The target was an RNase H type-1 domain-containing protein from bacteria.

Target sequence: MNFIIYTDGASRGNPGQSACGIVIQSPDGVIWVQDGKYLGITTNNVAEYHAVLWACQRLISDFTKHLPTSVEFRLDSLLLASQLSGKYKVKNANLQVLHQQIKELEKNLGQVTYNYTPRANNFLADKMANMVLDKQLSA

Starting nanobody, numbered sequentially along the chain: QVQLQESGGGLVQAGGSLRLSCAASGNIRRNDEFGWYRQAPGKEREFVAAINYEGDTMYADSVKGRFTISRDNAKNTVYLQMNSLKPEDTAVYYCASINTGYWGQGTQVTVSS

Co-folded model of the target and the binder:
């Protein structure tokens, strides 16, 4: 199967209360997964990397009968998309750990690409992350 | 909803330095990325440098080691320190809010030989 994945990290403070959001869909627009996950205290960049890692894990666990042939990640961060594409070096030690974990899981996902997308096109992943934060912080 | 105002452009001799500033206002989020792009006459607009809230940076190969991007998060201001300027750096320099798609009006930088 071919997948398009929108990911976003959100943080209230940097570092601060953080969450990630994912949207896993087909190229024709059918949404298979739309979810958010609370991450605790971390940074925006770490939250964004966790979104990518989590989406990889969900692809592997949730689509065992229809394994990915291609996966296109769409991020609203030019720097992070460039790092994950291998076009720019990851210097932050915490991000290096997550980057390595993502690269291991990529081996199960066929062809993987990472593209920048404007924030307006990433609204649903952003919404999932913020809904989780809003719920967590109101409790 | 983001407004960007560049300043600091001008005429400088080769080997000289300039510092560009970009004041950002409006709906600024902590995960906003800002950058500098440039456009020389008759050429396409090209990427120069980018910076995020956490201070991570990215540079085009043509400016690496000579240009430094920085930001003051309290002032919502982004800077481009341009050292060892070359005639090839002559262009209109644009500030951008990268992940929102907003641009400044540009500031002219001219490097004379």
């Amino acid at each position: 199967m071919n997948f398009i994945i929108y990911t976003d990290g959100a943080s209230r403070g940097n570092p601060g209360q953080s969450a990630c959001g994912i949207v896993i869909q087909s190229p024709d627009g059918v949404i298979w997964v739309q979810d958010g996950k609370y991450l605790g205290i971390t940074t925006n960049n770490v939250a964004e990397y966790h979104a990518v890692l989590w989406a990889c894990q969900r692809l592997i666990s949730d689509f065992t009968k229809h394994l990915p042939t291609s996966v296109e990640f769409r991020l609203d961060s030019l720097l992070l998309a460039s790092q994950l594409s291998g076009k720019y070096k990851v210097k932050n030690a915490n991000l290096q750990v997550l980057h390595q974990q993502i690269k291991e899981l990529e081996k199960n996902l066929g062809q993987v690409t990472y593209n920048y997308t404007p924030r307006a096109n990433n609204f649903l992943a952003d919404k999932m992350a913020n809904m989780v934060l809003d719920k967590q912080l109101s409790a | 909803q983001v407004q960007l105002q560049e300043s600091g452009g001008g005429l400088v001799q080769a080997g000289g330095s300039l510092r560009l500033s970009c004041a950002a206002s409006g709906n600024i989020r902590r995960n906003d990325e800002f950058g500098w792009y440039r456009q020389a006459p008759g050429k396409e607009r090209e990427f120069v440098a980018a910076i995020n809230y956490e201070g991570d940076t990215m540079y085009a190969d043509s400016v690496k080691g000579r240009f430094t991007i920085s930001r003051d998060n309290a002032k919502n201001t982004v800077y481009l320190q341009m050292n060892s300027l070359k005639p090839e750096d002559t262009a209109v320099y644009y500030c951008a809010s990268i992940n929102t798609g907003y641009w400044g009006q540009g500031t002219q930088v001219t490097v004379s030989s």

All structures and effects on binding described here were computed by a prediction model, not measured in a laboratory.

The first trial made the CDR2 swap p.Tyr59Phe, removing the hydroxyl from a residue that only grazed target Tyr88. It was predicted to be tolerated, with no real gain, so the starting design remained the reference. Phe59 hydrogen-bonded to Tyr88 through its backbone, and the hydroxyl appeared dispensable.

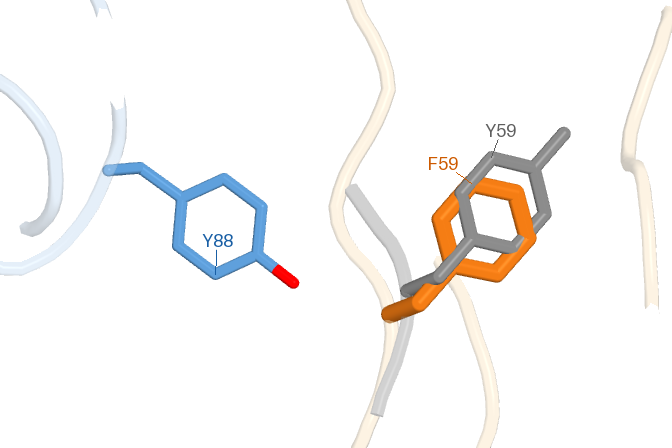
The p.Tyr59Phe swap beside target Tyr88, with the old side chain gray, the new one orange and the target blue. Only one of the repeated predictions is pictured each time, with dashes for its possible hydrogen bonds; the discussion ignores those that don't recur across predictions.

Next came p.Asp32Ser, p.Glu33His and p.Asp56Glu. In CDR1, Asp32 had formed a salt bridge with target Arg119, while Glu33 lay against target Ser77 and Leu79 and hydrogen-bonded to Ser77 and the Leu78 backbone. In CDR2, Asp56 had hydrogen-bonded to target Asn45. Predicted affinity decreased sharply. The variant could not be placed reliably; losing two engaged carboxylates was a plausible cause, though no single swap could be blamed.

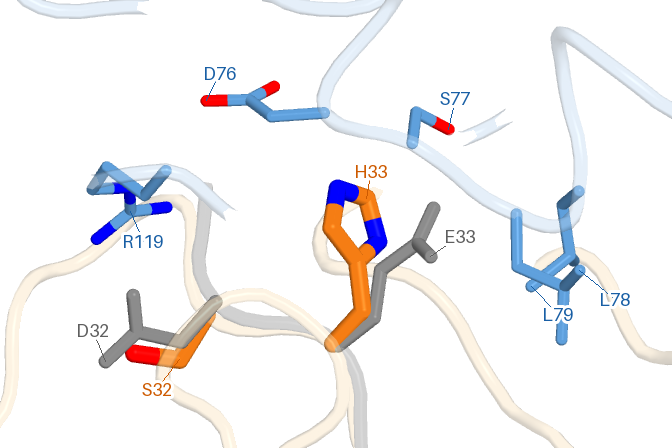
The p.Glu33His and p.Asp32Ser swaps, overlaid on the reference pose near target Ser77, Leu78, Leu79 and Arg119.

The third trial paired p.Asp32Ala, again at the partner of target Arg119, with p.Ile98Val in CDR3. Ile98 had rested against target Leu78 and Tyr116, with its backbone hydrogen-bonded to the latter. The pair was predicted to be highly damaging. No dependable complex emerged, but alanine cannot form a salt bridge and valine offers less hydrophobic surface, so either could have contributed.

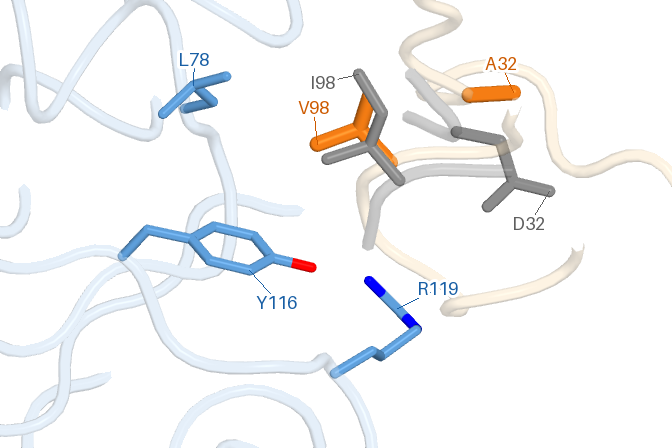
The p.Ile98Val and p.Asp32Ala swaps with target Leu78, Tyr116 and Arg119.

In the fourth trial, p.Ile98Leu reshaped that same hydrophobic side chain, while p.Met58Glu replaced a CDR2 residue nestled against target Ser82 and Tyr88. Together they were expected to hurt binding badly, and the binding mode became uncertain. A charge may have been poorly accommodated where methionine had packed, or leucine's different branching may have spoiled the fit.

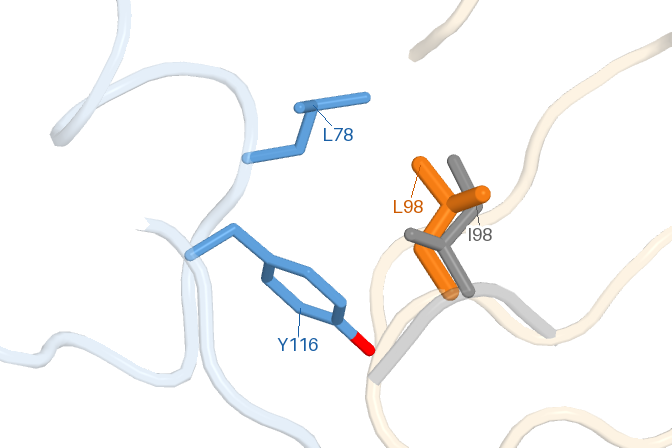
The p.Ile98Leu swap, overlaid on the reference pose beside target Leu78 and Tyr116.

A lone CDR2 swap followed, p.Glu54Thr. The glutamate had packed against and hydrogen-bonded to target Asn14 and Asn45, and also bonded to the backbone of target Asn44 and Asn45. The change was predicted to weaken binding greatly. Although there was no trustworthy pose to inspect, the short, neutral threonine probably could not reproduce a network built around a carboxylate on a long arm.

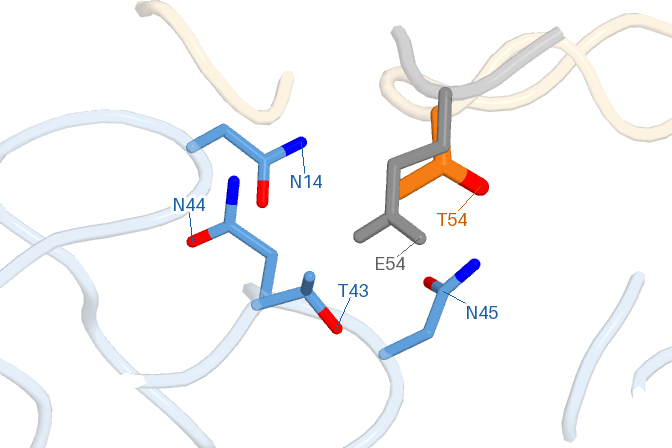
The p.Glu54Thr swap, overlaid on the reference pose among target Asn14, Thr43, Asn44 and Asn45.

The sixth trial introduced p.Arg30Asn in CDR1, where arginine had merely brushed target Gly13 and Asn44. Predicted affinity increased, and this variant became the reference. Asn30 hydrogen-bonded to the Gly13 backbone, lay against target Asn14 and bonded to it through its own backbone. Elsewhere, binder Asn31 gained contact with target Asn44 but lost its backbone bond to target Arg119. Binder Glu54 reached target Thr43, and binder Asn99 bonded to the backbone of target Asp76. A compact polar residue apparently suited this target loop better than a long cation.

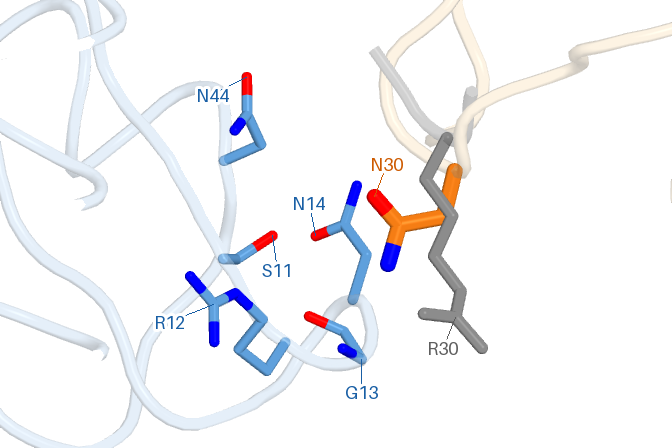
The p.Arg30Asn swap with target Ser11, Gly13, Asn14 and Asn44.

With Asn30 in place, the next trial combined p.Arg29Gln, p.Glu33Arg and p.Gly101Glu. Arg29 had leaned on target Arg119 despite their like charges and formed a salt bridge with target Asp126. Glu33 had held the target's Ser77 to Leu79 stretch, and Gly101 had scarcely met target Tyr116. The set was predicted to impair binding severely, leaving no credible pose. Charge reversal at position 33 was a reasonable suspect, although the Asp126 salt bridge was also forfeited.

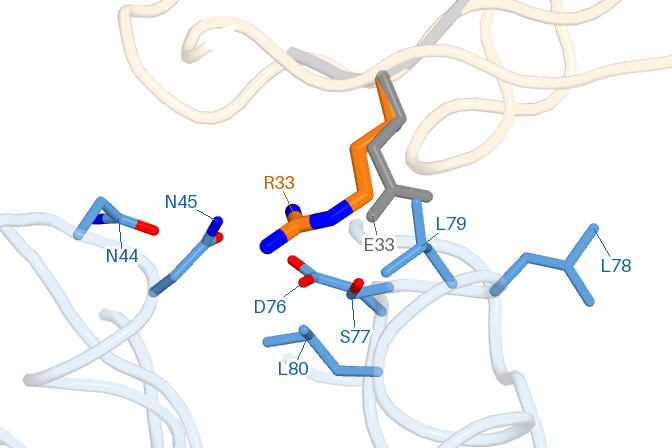
The p.Glu33Arg swap, overlaid on the reference pose near target Ser77, Leu78 and Leu79.

The eighth trial made p.Glu54Ile, at a glutamate whose hydrogen bonds by then involved target Asn14, Thr43, Asn44 and Asn45. Predicted affinity decreased steeply. Isoleucine kept only glancing contact with Asn14 and Asn45, presumably because a hydrocarbon side chain had nothing to offer their hydrogen-bond donors.

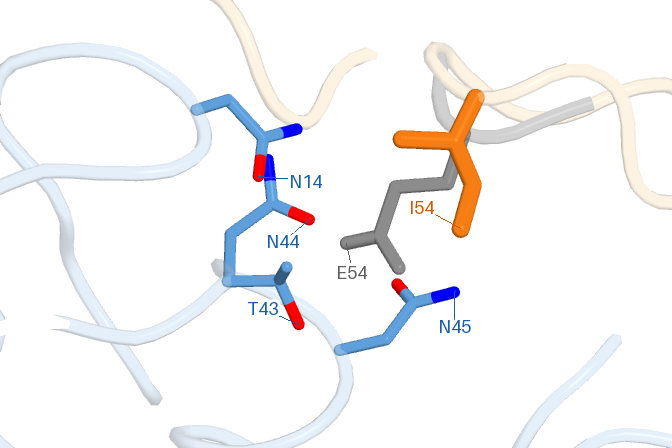
The p.Glu54Ile swap among target Asn14, Thr43, Asn44 and Asn45.

Then p.Asp32Glu lengthened the acid paired with target Arg119 by one methylene. Predicted affinity was essentially unchanged, and the reference kept Asp32. Glu32 preserved the salt bridge, suggesting that this pairing could accommodate either length.

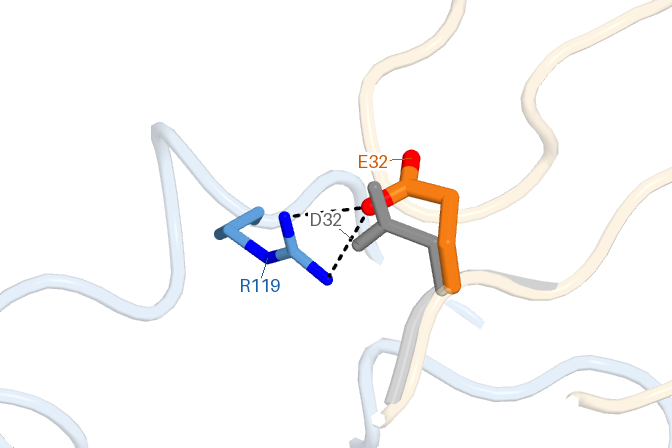
The p.Asp32Glu swap beside target Arg119.

The tenth trial brought together p.Tyr53Phe, p.Glu54Leu and p.Thr100Ala. Tyr53 had lain against target Asn14, next to the polar network of binder Glu54, while Thr100 had only skimmed target Arg119. This combination was predicted to be very damaging, and its placement was unreliable. Given the single swaps at position 54, losing the glutamate could have been enough, so little could be learned about the other two.

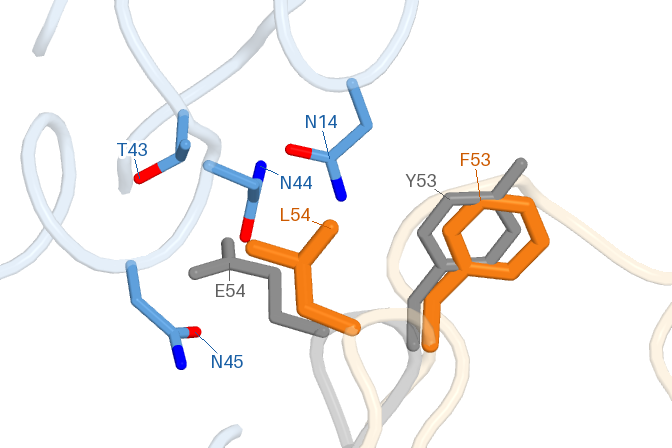
The p.Glu54Leu and p.Tyr53Phe swaps with target Asn14, Thr43, Asn44 and Asn45.

After that came p.Asn52Gly and p.Asn99Gln. Asn52 had made marginal contact with target Asn45 and Leu79. Asn99 had hydrogen-bonded to the target Asp76 backbone and sat against target Arg119, sharing a backbone-to-backbone bond with it. The pair was predicted to improve binding, and both entered the reference. Gln99 retained the Arg119 contacts and packed against Asp76 in place of the hydrogen bond, while Gly52 just grazed Leu79. Binder Phe47 lost its packing with target Leu78, and binder Thr57 its backbone bond to target Tyr88. These contacts did not readily explain the gain, and neither swap was tried alone.

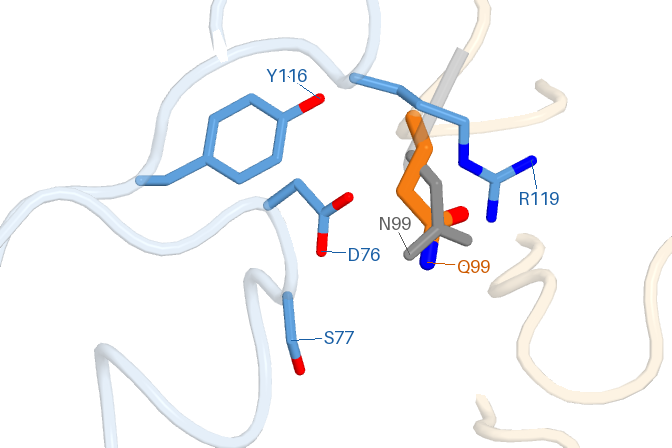
The p.Asn99Gln swap with target Asp76, Ser77, Tyr116 and Arg119.

The twelfth trial comprised p.Asn30Arg, p.Met58Glu and p.Gln99Asn. In the reference, Asn30 hydrogen-bonded to target Ser11, Gly13 and Asn14, Met58 contacted target Ser82 and Tyr88, and Gln99 lay against target Asp76 and Arg119. The swaps were predicted to weaken binding markedly, and no clear pose resulted. Undoing two adopted changes may have contributed. So may Glu58, which had appeared in another poor variant, though never alone.

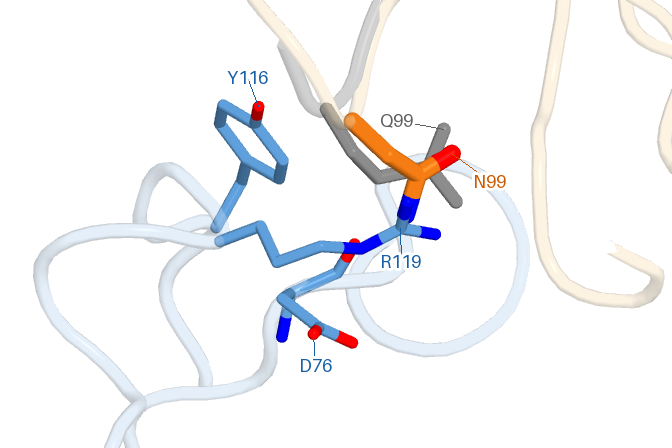
The p.Gln99Asn swap, overlaid on the reference pose near target Asp76, Tyr116 and Arg119.

The following trial applied p.Asn30Asp, p.Thr57His and p.Thr100Asp. Asn30 had engaged target Ser11, Gly13 and Asn14, whereas Thr57 had only light contact with target Leu79 and Tyr88, as did Thr100 with target Arg119. The trio was predicted to be advantageous and became the reference. Asp100 packed against Arg119 and formed a salt bridge with it. Asp30 gave up the Ser11 and Gly13 bonds but kept its Asn14 contacts and added a bond to that residue's backbone. His57 hardly touched Leu79, which gained packing from binder Met58 and lost it from binder Asp56. Binder Arg29 also lost its salt bridge to target Asp126. A second acid beside Arg119 was an attractive explanation, but its effect was not isolated.

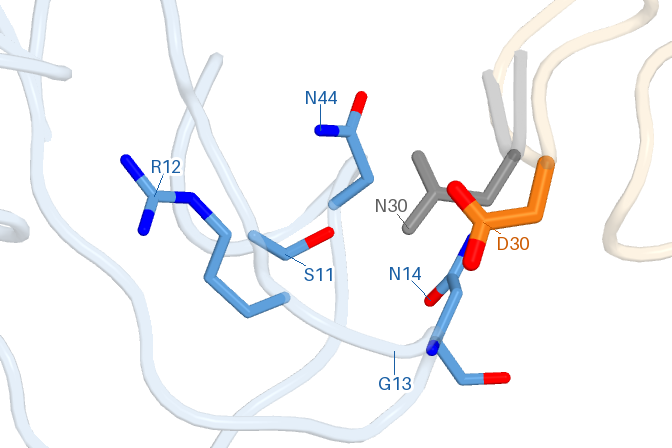
The p.Asn30Asp swap with target Ser11, Gly13, Asn14 and Asn44.

The fourteenth trial made p.Glu33Tyr, p.Ala50Gly and p.Tyr53His. Glu33 had bonded to target Ser77 and the Leu78 backbone, Ala50 had brushed target Leu79, and Tyr53 had rested on target Asn14. These changes were expected to hurt greatly. Without a reliable pose the cause stayed open, though a bulky aromatic ring seemed a poor substitute for the carboxylate at position 33.

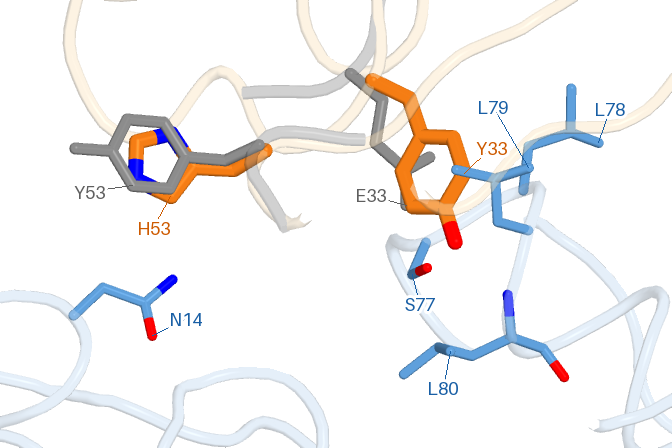
The p.Glu33Tyr and p.Tyr53His swaps, overlaid on the reference pose near target Asn14, Ser77, Leu78 and Leu79.

In the fifteenth trial, p.Glu33Lys alone replaced the acid facing target Ser77, Leu78 and Leu79. It was predicted to impair binding heavily, and no convincing complex was obtained. Lysine's ammonium group cannot accept hydrogen bonds from a serine hydroxyl or a backbone NH. Loss of the well-placed carboxylate could likewise have accounted for the histidine, arginine and tyrosine variants.

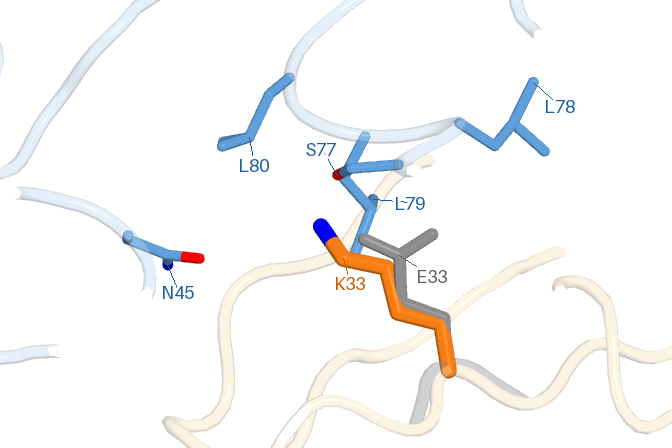
The p.Glu33Lys swap, overlaid on the reference pose beside target Ser77, Leu78 and Leu79.

The best design overall came from the thirteenth trial and was predicted to bind far more strongly than the start. Relative to that start, it carried p.Arg30Asp, p.Asn52Gly, p.Thr57His, p.Asn99Gln and p.Thr100Asp.

Final sequence: QVQLQESGGGLVQAGGSLRLSCAASGNIRDNDEFGWYRQAPGKEREFVAAIGYEGDHMYADSVKGRFTISRDNAKNTVYLQMNSLKPEDTAVYYCASIQDGYWGQGTQVTVSS

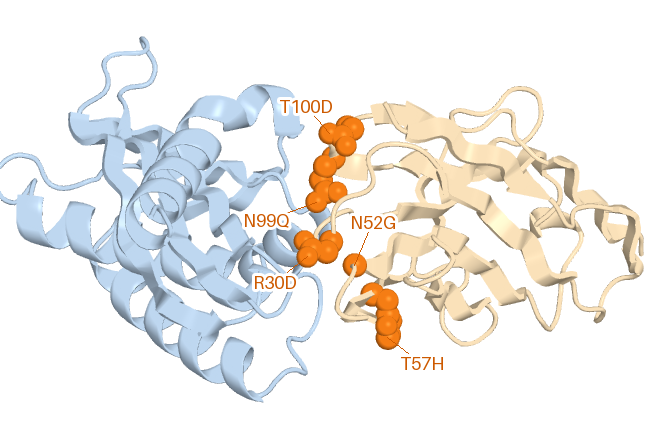
The whole final complex, with the target pale blue, the binder pale orange and side chains that differ from the start as orange spheres.

For this target, the predictions most clearly favored two binder glutamates, each supported by single swaps: Glu33 against target Ser77 to Leu79, and Glu54 against target Asn14 and Thr43 to Asn45. They also favored acids around target Arg119, with either Asp or Glu at binder position 32 and, less certainly, Asp at 100. At binder position 30, a small polar side chain, Asn or Asp, suited the loop around target Asn14.

On the weaker evidence of combined swaps, the predictions favored keeping binder Met58 and Ile98 for hydrophobic packing around target Leu78, Tyr88 and Tyr116, and adopting Gln99 together with Gly52. Binder position 59 accepted either Tyr or Phe. The changes to avoid were replacing either key glutamate and, more tentatively, removing the acid at 32, putting a charge at 58 or reshaping Ile98.